# Charge, shape and a polar loop: a helical minibinder on a response regulator

The target is a response regulator from an unclassified Dyadobacter, a member of a family of signalling proteins typically switched by phosphorylation of a conserved aspartate. The site poses a mixed chemical problem. Several acidic side chains crowd together and invite positive charge, yet a lysine close by repels it. Next to them lie a phenylalanine and a mostly polar loop, whose backbone offers hydrogen bonds. A binder has to satisfy all of these at once, largely from one helix.

The structures are models, and every effect described here is calculated from the modelled interface, not measured at the bench. Whether any of these designs really binds is unknown.

Target sequence: MMSKKFNCLLIDDDTDDHEFFLEALKRTYPEARCEFALDYPTAVSRLRNHSIDIPKYIFMDWSLPNTDLKESLKYLNTMDELKQSAIFILSGSMPPLTQQTLQELGIEKVLLKQNSIHDLSKELWGAIH

Starting minibinder sequence: PPLNRSNLTEPQRKLLRRISIGSYSPSPRARRLGERYYREFEEGRFRNSAELQRAVDEIRRAA

This is the structural model for those sequences.
Amino acid sequence: MMSKKFNCLLIDDDTDDHEFFLEALKRTYPEARCEFALDYPTAVSRLRNHSIDIPKYIFMDWSLPNTDLKESLKYLNTMDELKQSAIFILSGSMPPLTQQTLQELGIEKVLLKQNSIHDLSKELWGAIH
Amino acid sequence: PPLNRSNLTEPQRKLLRRISIGSYSPSPRARRLGERYYREFEEGRFRNSAELQRAVDEIRRAA
């Protein structure tokens, strides 16, 4: 078992998906901690005012309502606080993004939410280890 | 036709994820229901969103 301590931030408007993500994360990385934000402006505010620890990994839901995701990802990549952070897109289905676009947006990888705790745990293991 | 991994809508995937969460409930009854209903999904025993929602509701009541 790989025992790693780190902080994550998940930006997702669905609290059921927060619960699903946390359970999957704990099965793969039981010492990890995860903060949740329901929307992008709230996430940015908490990072800038230091109300959460700077996360090693940020997971942004592909389907956030009322959010220009490309613009939001570009802004996150300008934040000096996040220079050591890896940013992932988390999506229910594979979004239409090229490898070039992922690189331009500073996205480490696109992850699928999967349909079970077990399968999401495997997805997280593949992405973080 | 039975629901399966290749024909689910996103709302249906959210319901299936709720069933999977049930398998990790602190309630032993909710855990057994989550495990049973997820297996039944894999066996093609669900046909529509209403059936998935009823499974979710039963798990929640057991929790």
């Amino acid at each position: 078992m790989m025992s790693k301590k780190f902080n994550c931030l998940l930006i997702d408007d669905d609290t059921d998906d927060h619960e699903f993500f946390l359970e999957a994360l704990k099965r793969t990385y039981p010492e990890a901690r995860c903060e949740f934000a329901l929307d992008y402006p709230t996430a940015v505010s908490r990072l800038r005012n230091h109300s959460i620890d700077i996360p090693k990994y940020i997971f942004m839901d592909w389907s956030l309502p009322n959010t220009d995701l490309k613009e939001s990802l570009k802004y996150l990549n300008t934040m000096d606080e996040l220079k050591q952070s890896a940013i992932f897109i988390l999506s229910g289905s594979m979004p239409p993004l090229t490898q070039q676009t992922l690189q331009e947006l500073g996205i480490e990888k696109v992850l699928l939410k999967q349909n079970s705790i077990h399968d999401l745990s495997k997805e997280l293991w593949g992405a973080i280890h | 036709p039975p629901l399966n991994r290749s024909n689910l809508t996103e709302p249906q995937r959210k319901l299936l994820r709720r069933i999977s969460i049930g398998s990790y409930s602190p309630s032993p009854r909710a855990r057994r229901l989550g495990e049973r209903y997820y297996r039944e999904f894999e066996e093609g025993r669900f046909r529509n969103s209403a059936e998935l929602q009823r499974a979710v509701d039963e798990i929640r009541r057991a929790a």

In the starting model, helix 1 of the binder does most of the work. Its Lys14, Arg17 and Arg18 face target residues Asp14, Asp16 and Asp17, while Ile21 and Tyr24 cover the neighbouring helical surface. Tyr38, on helix 2, reaches the loop at Asn115 and Ser116. Each design below modifies the parent, meaning the best design so far, and a swap is carried forward only if the result is predicted to improve on that parent.

## The helix 1 end and the aspartate cluster

The first design makes the swap Y24D. In the parent, the binder's Tyr24 lies against target residues Glu23, Arg27 and Ile117. If the binder takes on Y24D, its engagement with the target will likely be severely impaired, and the parent is kept. The model no longer settles on a reliable placement, so no new contacts can be read. A probable reason is that aspartate gives up the broad aromatic surface and brings negative charge near Glu23.

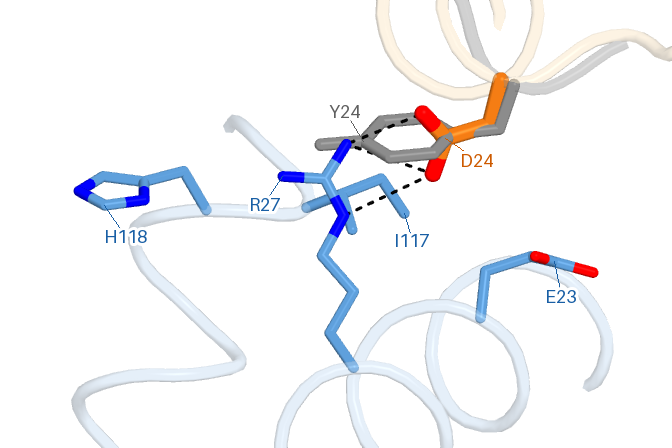
Close-up of Y24D, with the old side chain in gray, the new one in orange and target residues Glu23, Arg27, Ile117 and His118 in blue. In every panel, a dashed line is a polar contact in that particular model; the text follows the consensus of the predictions, so the two can differ.

The next design carries K14R. The binder's Lys14 forms salt bridges with target Asp14 and Asp17, and sits near the like-charged Lys113. K14R within the binding region is predicted to disfavor binding strongly, so Lys14 stays. The complex loses its dependable modelled arrangement. Because both side chains are positive, charge alone cannot account for this; the larger head group of arginine may fit less well here.

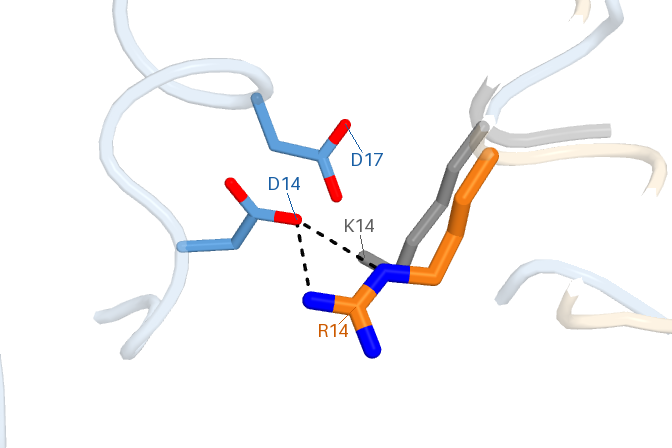
Close-up of K14R beside target residues Asp14 and Asp17.

## Helix 2 and the Glu19–Phe20 surface

Two swaps come together in this design, Y38W and R60Y. The binder's Tyr38 hydrogen-bonds to the backbone of target Asn115 and rests against Asn115 and Ser116, whereas Arg60, on helix 3, has no lasting contact with the target. The pair is predicted to be unfavorable for binding, a plain loss rather than a drastic one, and the parent is unchanged. Trp38 still covers Asn115 and Ser116 but lacks the hydrogen bond, and Tyr60 finds no steady partner. The missing hydrogen bond may explain part of the loss, though the two swaps are not separated.

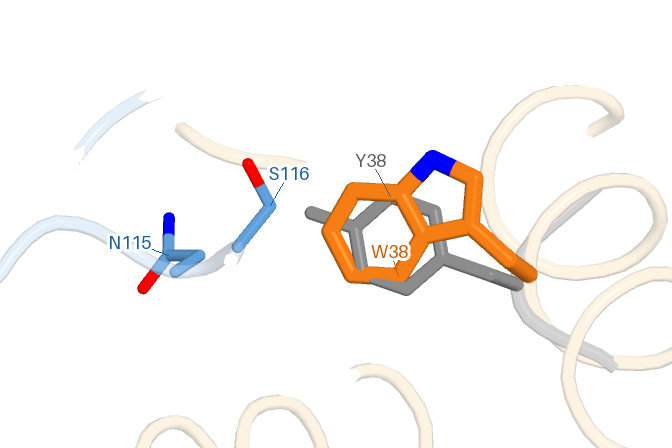
Close-up of Y38W at target residues Asn115 and Ser116.

Position 38 changes again in the next design, which pairs Y38N with I21F. The parent's Ile21 lies against target Glu19 and Phe20, and Tyr38 makes the loop contacts already described. If the binder takes on both swaps, its engagement with the target will likely be severely impaired, and neither is kept. No trustworthy interface remains to inspect. Phenylalanine is bulkier than isoleucine and asparagine lacks an aromatic ring, so either change could plausibly contribute; the model cannot say which matters more.

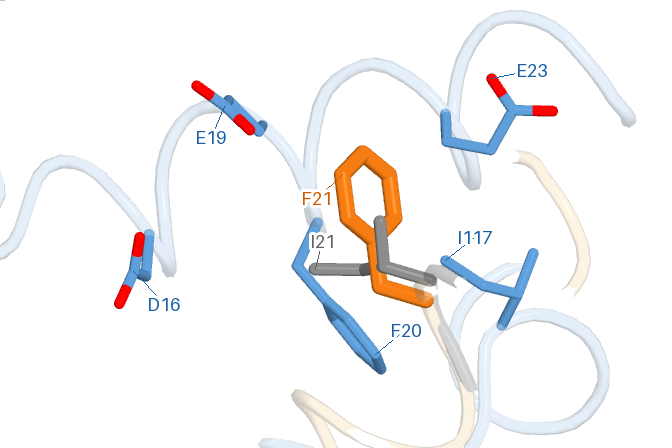
Close-up of I21F near target residues Asp16, Glu19, Phe20, Glu23 and Ile117.

## The Gly92 and Asn115 loops

This design combines R13W with R18K. In the parent, the binder's Arg13 lies against target Asn115, while Arg18 contacts Asp16 and forms a salt bridge with it. Together, R13W and R18K are predicted to disfavor binding strongly, and the parent stands. The model gives no dependable pose. Lysine keeps the positive charge at 18, while tryptophan removes it at 13 and adds bulk, but the result does not assign the loss to either swap.

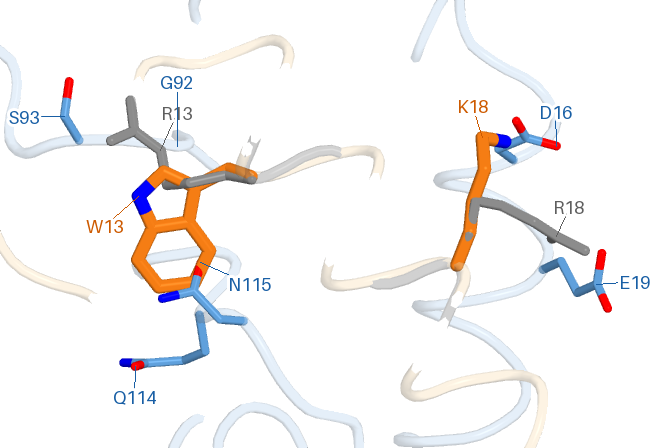
Close-up of R13W and R18K, laid onto the earlier design's pose, with target residues Asp16, Glu19, Gly92, Ser93, Gln114 and Asn115.

Here R13K is made alone, again replacing the arginine that lies against target Asn115. The swap is predicted to be favorable for binding, a clear improvement, and Lys13 enters the new parent. It now hydrogen-bonds to the backbone of target Gly92. Around it, the binder's Glu10 contacts Gly92 and hydrogen-bonds to Ser93, and Arg18 adds a salt bridge with Asp14, while Arg17 gives up a hydrogen bond to the backbone of Gln114. The slimmer lysine probably suits this spot better while keeping the charge.

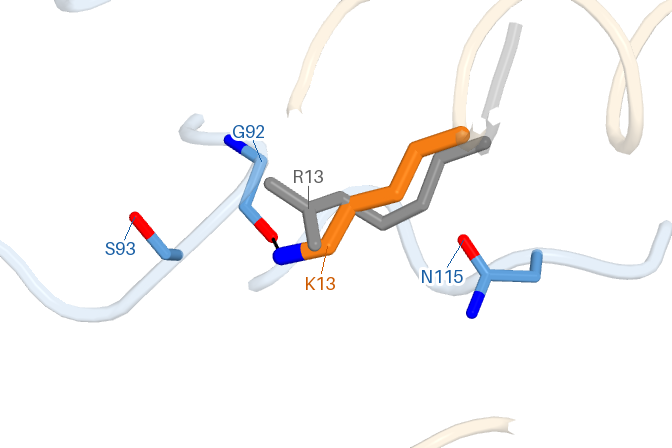
Close-up of R13K with target residues Gly92, Ser93 and Asn115.

The next design tests R17V. The binder's Arg17 forms a salt bridge with target Asp17 and lies against Phe20, Lys113 and Asn115, tolerating the like charge of Lys113. If the binder takes on R17V, its engagement with the target will likely be severely impaired, so Arg17 remains. The predicted complex becomes too uncertain to interpret. Valine is short and uncharged, so it cannot replace the salt bridge, which is the likeliest reason.

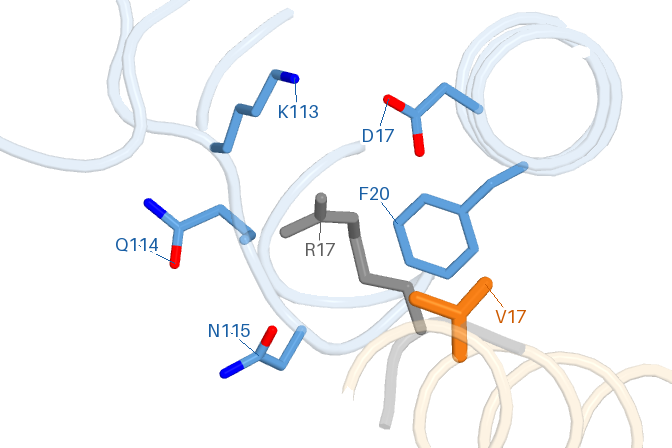
Close-up of R17V near target residues Asp17, Phe20, Lys113, Gln114 and Asn115.

Two neighbours on helix 1 change next, through E10S and K13R. In the current parent, Glu10 contacts target Gly92 and hydrogen-bonds to Ser93, and Lys13 hydrogen-bonds to the Gly92 backbone. The combination is predicted to disfavor binding strongly, and the parent is retained. Ser10 has no steady contact and Arg13 only grazes Asn115. Arg17 regains its hydrogen bond to the Gln114 backbone, but the salt bridges from Arg18 to Asp14 and from Arg60 to Asp16 disappear. Serine's shorter side chain probably gives up the reach of glutamate, though the share of each swap is unknown.

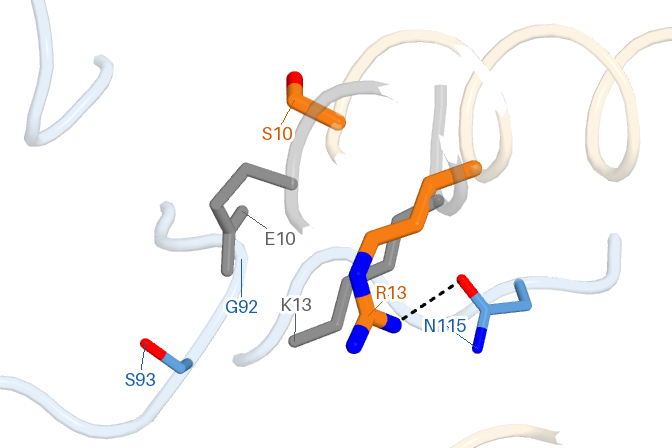
Close-up of E10S and K13R with target residues Gly92, Ser93 and Asn115.

## The aspartate cluster from helices 1 and 3

R18E and R60Q are introduced together. In this parent, the binder's Arg18 forms salt bridges with target Asp14 and Asp16 and lies against Asp16, which Arg60 also engages through a salt bridge. The pair is predicted to be strongly unfavorable for binding, and both arginines are kept. The binder has no reliably modelled position. Glutamate at 18 would set negative charge against two aspartates, a probable cause of trouble, but the effect of R60Q is not isolated.

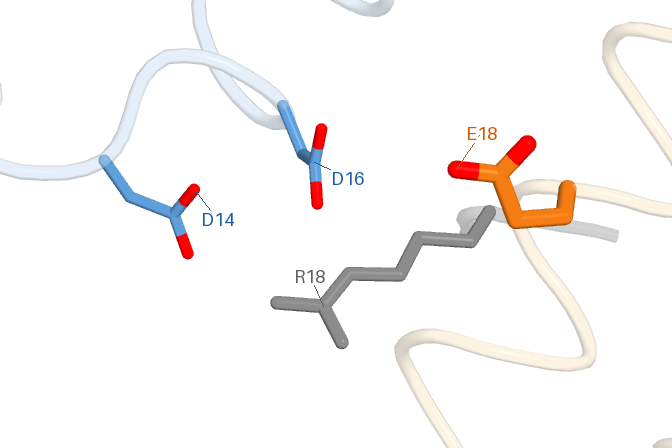
Close-up of R18E beside target residues Asp14 and Asp16.

The next design returns to position 17 with R17E, replacing the arginine that pairs with target Asp17 and lies against Phe20, Lys113 and Asn115. If the binder takes on R17E, its engagement with the target will likely be severely impaired, and the parent does not change. Again, the model offers no interface that can be trusted. Glutamate might have suited Lys113, but it probably repels Asp17, and like valine it cannot form the salt bridge made by arginine.

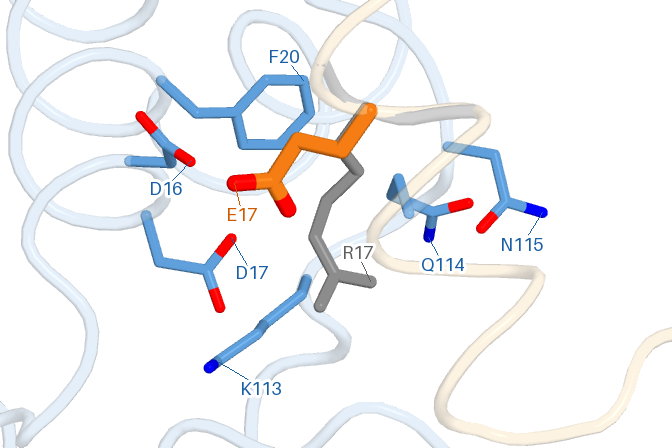
Close-up of R17E, laid onto the earlier design's pose, with target residues Asp16, Asp17, Phe20, Lys113, Gln114 and Asn115.

## Around Ser116 and Ile117

This design makes the swap S20D. The binder's Ser20 lies against target Ser116 and hydrogen-bonds to the backbone of Ile117. S20D within the binding region is predicted to favor binding, a clear gain, and Asp20 joins Lys13 in the new parent. Asp20 shows the same two contacts as the serine before it, so the contacts do not explain the improvement.

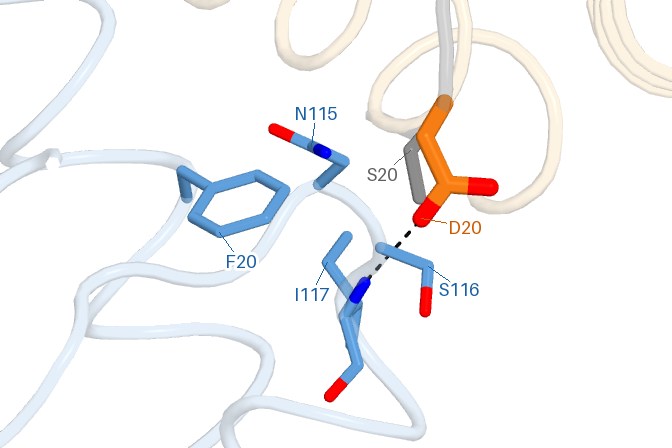
Close-up of S20D with target residues Phe20, Asn115, Ser116 and Ile117.

R18E now appears without a partner, in the parent carrying Lys13 and Asp20. Arg18 still forms salt bridges with target Asp14 and Asp16. The swap is predicted to be strongly unfavorable for binding, and Arg18 stays. The modelled complex loses its definition. Here the charge reversal alone is enough for a large loss, which fits the expected repulsion from the two aspartates.

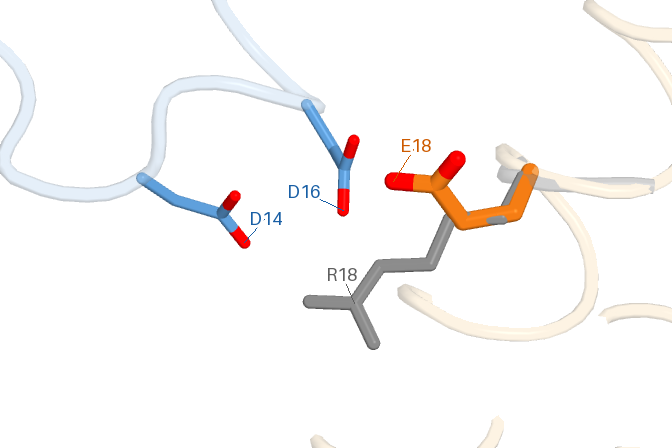
Close-up of R18E, laid onto the earlier design's pose, beside target residues Asp14 and Asp16.

E10S and L16Q form the next pair. The binder's Glu10 contacts target Gly92 and hydrogen-bonds to Ser93, while Leu16 lies against Asn115. If the binder takes on both swaps, its engagement with the target will likely be severely impaired, and the parent is kept. No contact can be assigned with confidence. Glutamine is more polar than leucine and serine is shorter than glutamate, so both are plausible contributors, with no way to divide the loss.

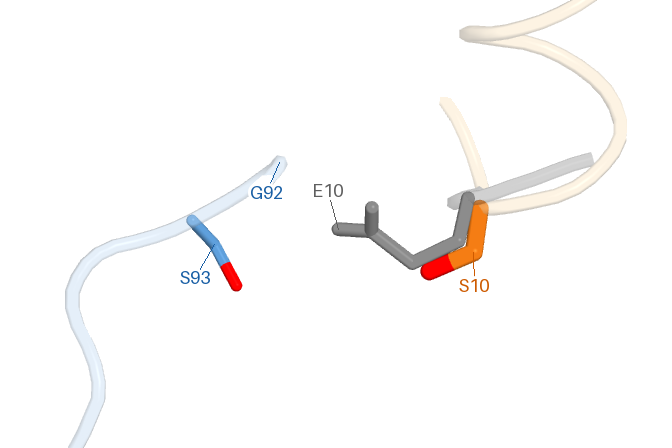
Close-up of E10S, laid onto the earlier design's pose, with target residues Gly92 and Ser93.

Position 18 is next changed by R18K alone, with the parent's arginine still bridging target Asp14 and Asp16. The swap is predicted to disfavor binding, a plain loss but smaller than that of R18E, and Arg18 is retained. Lys18 keeps its contact and salt bridge with Asp16 but not the bridge to Asp14. The likely reason is that lysine preserves the charge without engaging both aspartates.

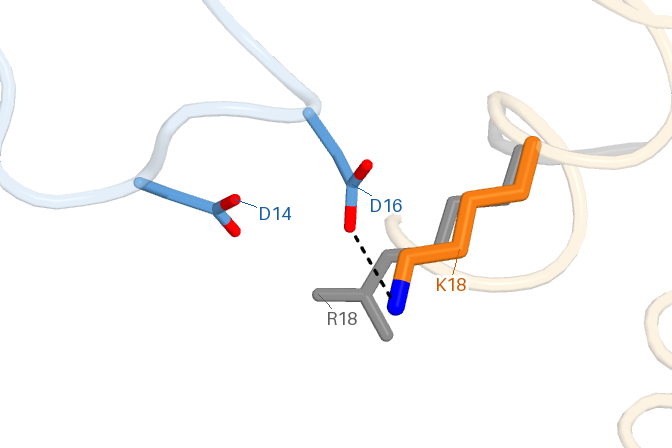
Close-up of R18K beside target residues Asp14 and Asp16.

This design pairs L16G with Y24R. The binder's Leu16 lies against target Asn115, and Tyr24 covers Glu23, Arg27 and Ile117. Together the swaps are predicted to be strongly unfavorable for binding, and neither is adopted. The model cannot place the binder with confidence. Glycine removes the whole leucine side chain, and arginine lacks tyrosine's aromatic ring; either loss may matter, and the two are not separated.

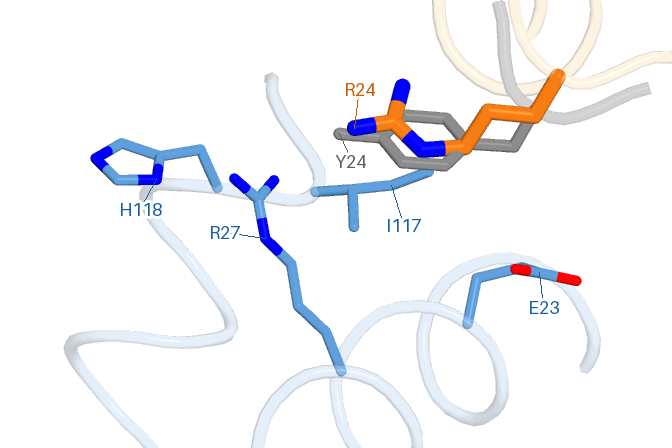
Close-up of Y24R with target residues Glu23, Arg27, Ile117 and His118.

## The binder's N-terminal loop and helix 1

R5D and I21V are combined here. Arg5, in the loop before helix 1, only brushes target Asp119, while Ile21 lies against Glu19 and Phe20. If the binder takes on both swaps, its engagement with the target will likely be enhanced, by a clear margin, and both enter the new parent. Asp5 hydrogen-bonds to target Asn115, Val21 keeps the contacts of isoleucine, and Lys13 now also touches Asn115. The new hydrogen bond is a plausible source of the gain, but the contribution of each swap remains open.

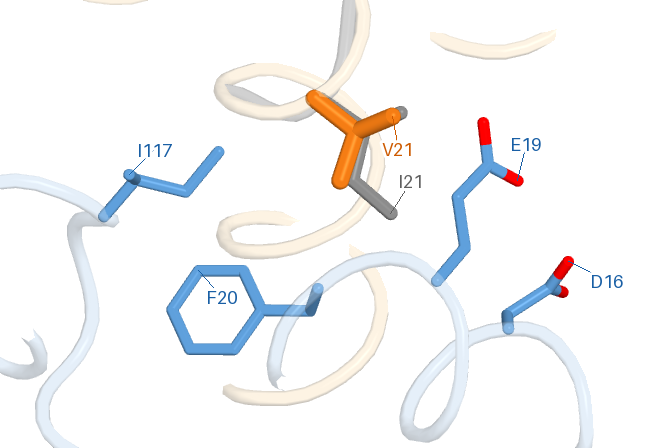
Close-up of I21V with target residues Asp16, Glu19, Phe20 and Ile117.

The following design alters position 20 again, with D20T. In the parent, Asp20 lies against target Ser116 and hydrogen-bonds to the backbone of Ile117. D20T within the binding region is predicted to disfavor binding strongly, so Asp20 stays. The model loses its reliable pose. Missing charge cannot be the whole reason, since the uncharged serine gave a usable interface; threonine's extra bulk over serine may fit poorly.

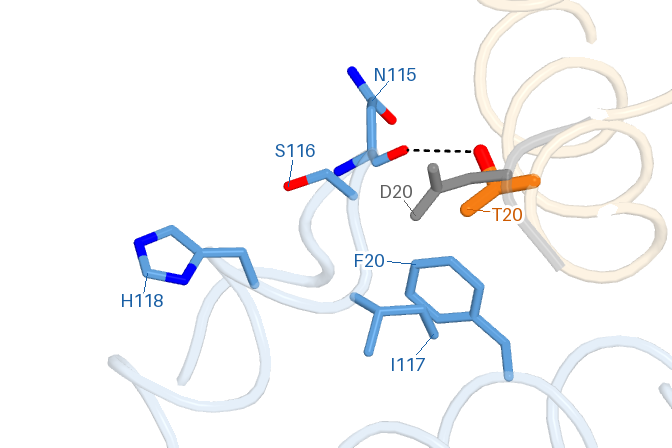
Close-up of D20T with target residues Phe20, Asn115, Ser116, Ile117 and His118.

## The complete interface

The best design overall is the parent carrying R5D, R13K, S20D and I21V. It is predicted to be far better than the starting minibinder, with a confidently modelled interface.

Best design sequence: PPLNDSNLTEPQKKLLRRIDVGSYSPSPRARRLGERYYREFEEGRFRNSAELQRAVDEIRRAA

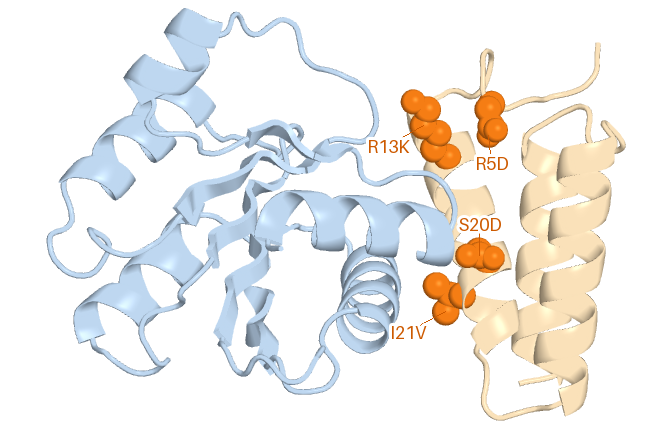
The whole final complex, with the target in pale blue, the binder in pale orange and the side chains changed by R5D, R13K, S20D and I21V as orange spheres.

## What this target wants from a binder

The predictions favor a helix with carefully matched positive charge. Facing target Asp14, Asp16 and Asp17, they favor lysine at binder position 14 and arginine at 17 and 18. These residues are not interchangeable: K14R is predicted to be costly, and R18K loses one of two salt bridges. Negative charge at 17 or 18 is best avoided, as is a short, uncharged side chain at 17.

By the Gly92 and Asn115 loops, lysine is favored over arginine at position 13. Glutamate at 10 and leucine at 16 look worth keeping, though their replacements were only modelled alongside other swaps. The same caution applies to Arg60, and to Asp5, whose gain is shared with Val21.

Position 20 favors aspartate over serine, and disfavors threonine, for reasons the contacts do not fully show. Against Glu19 and Phe20, a compact hydrophobic side chain at 21 fits the predictions, with phenylalanine doubtful because it came with Y38N. Tyrosine is the favored choice at 24, where aspartate alone is predicted to be damaging. It also appears to suit 38, where it combines surface contact with a hydrogen bond to the loop, though no replacement there was modelled alone.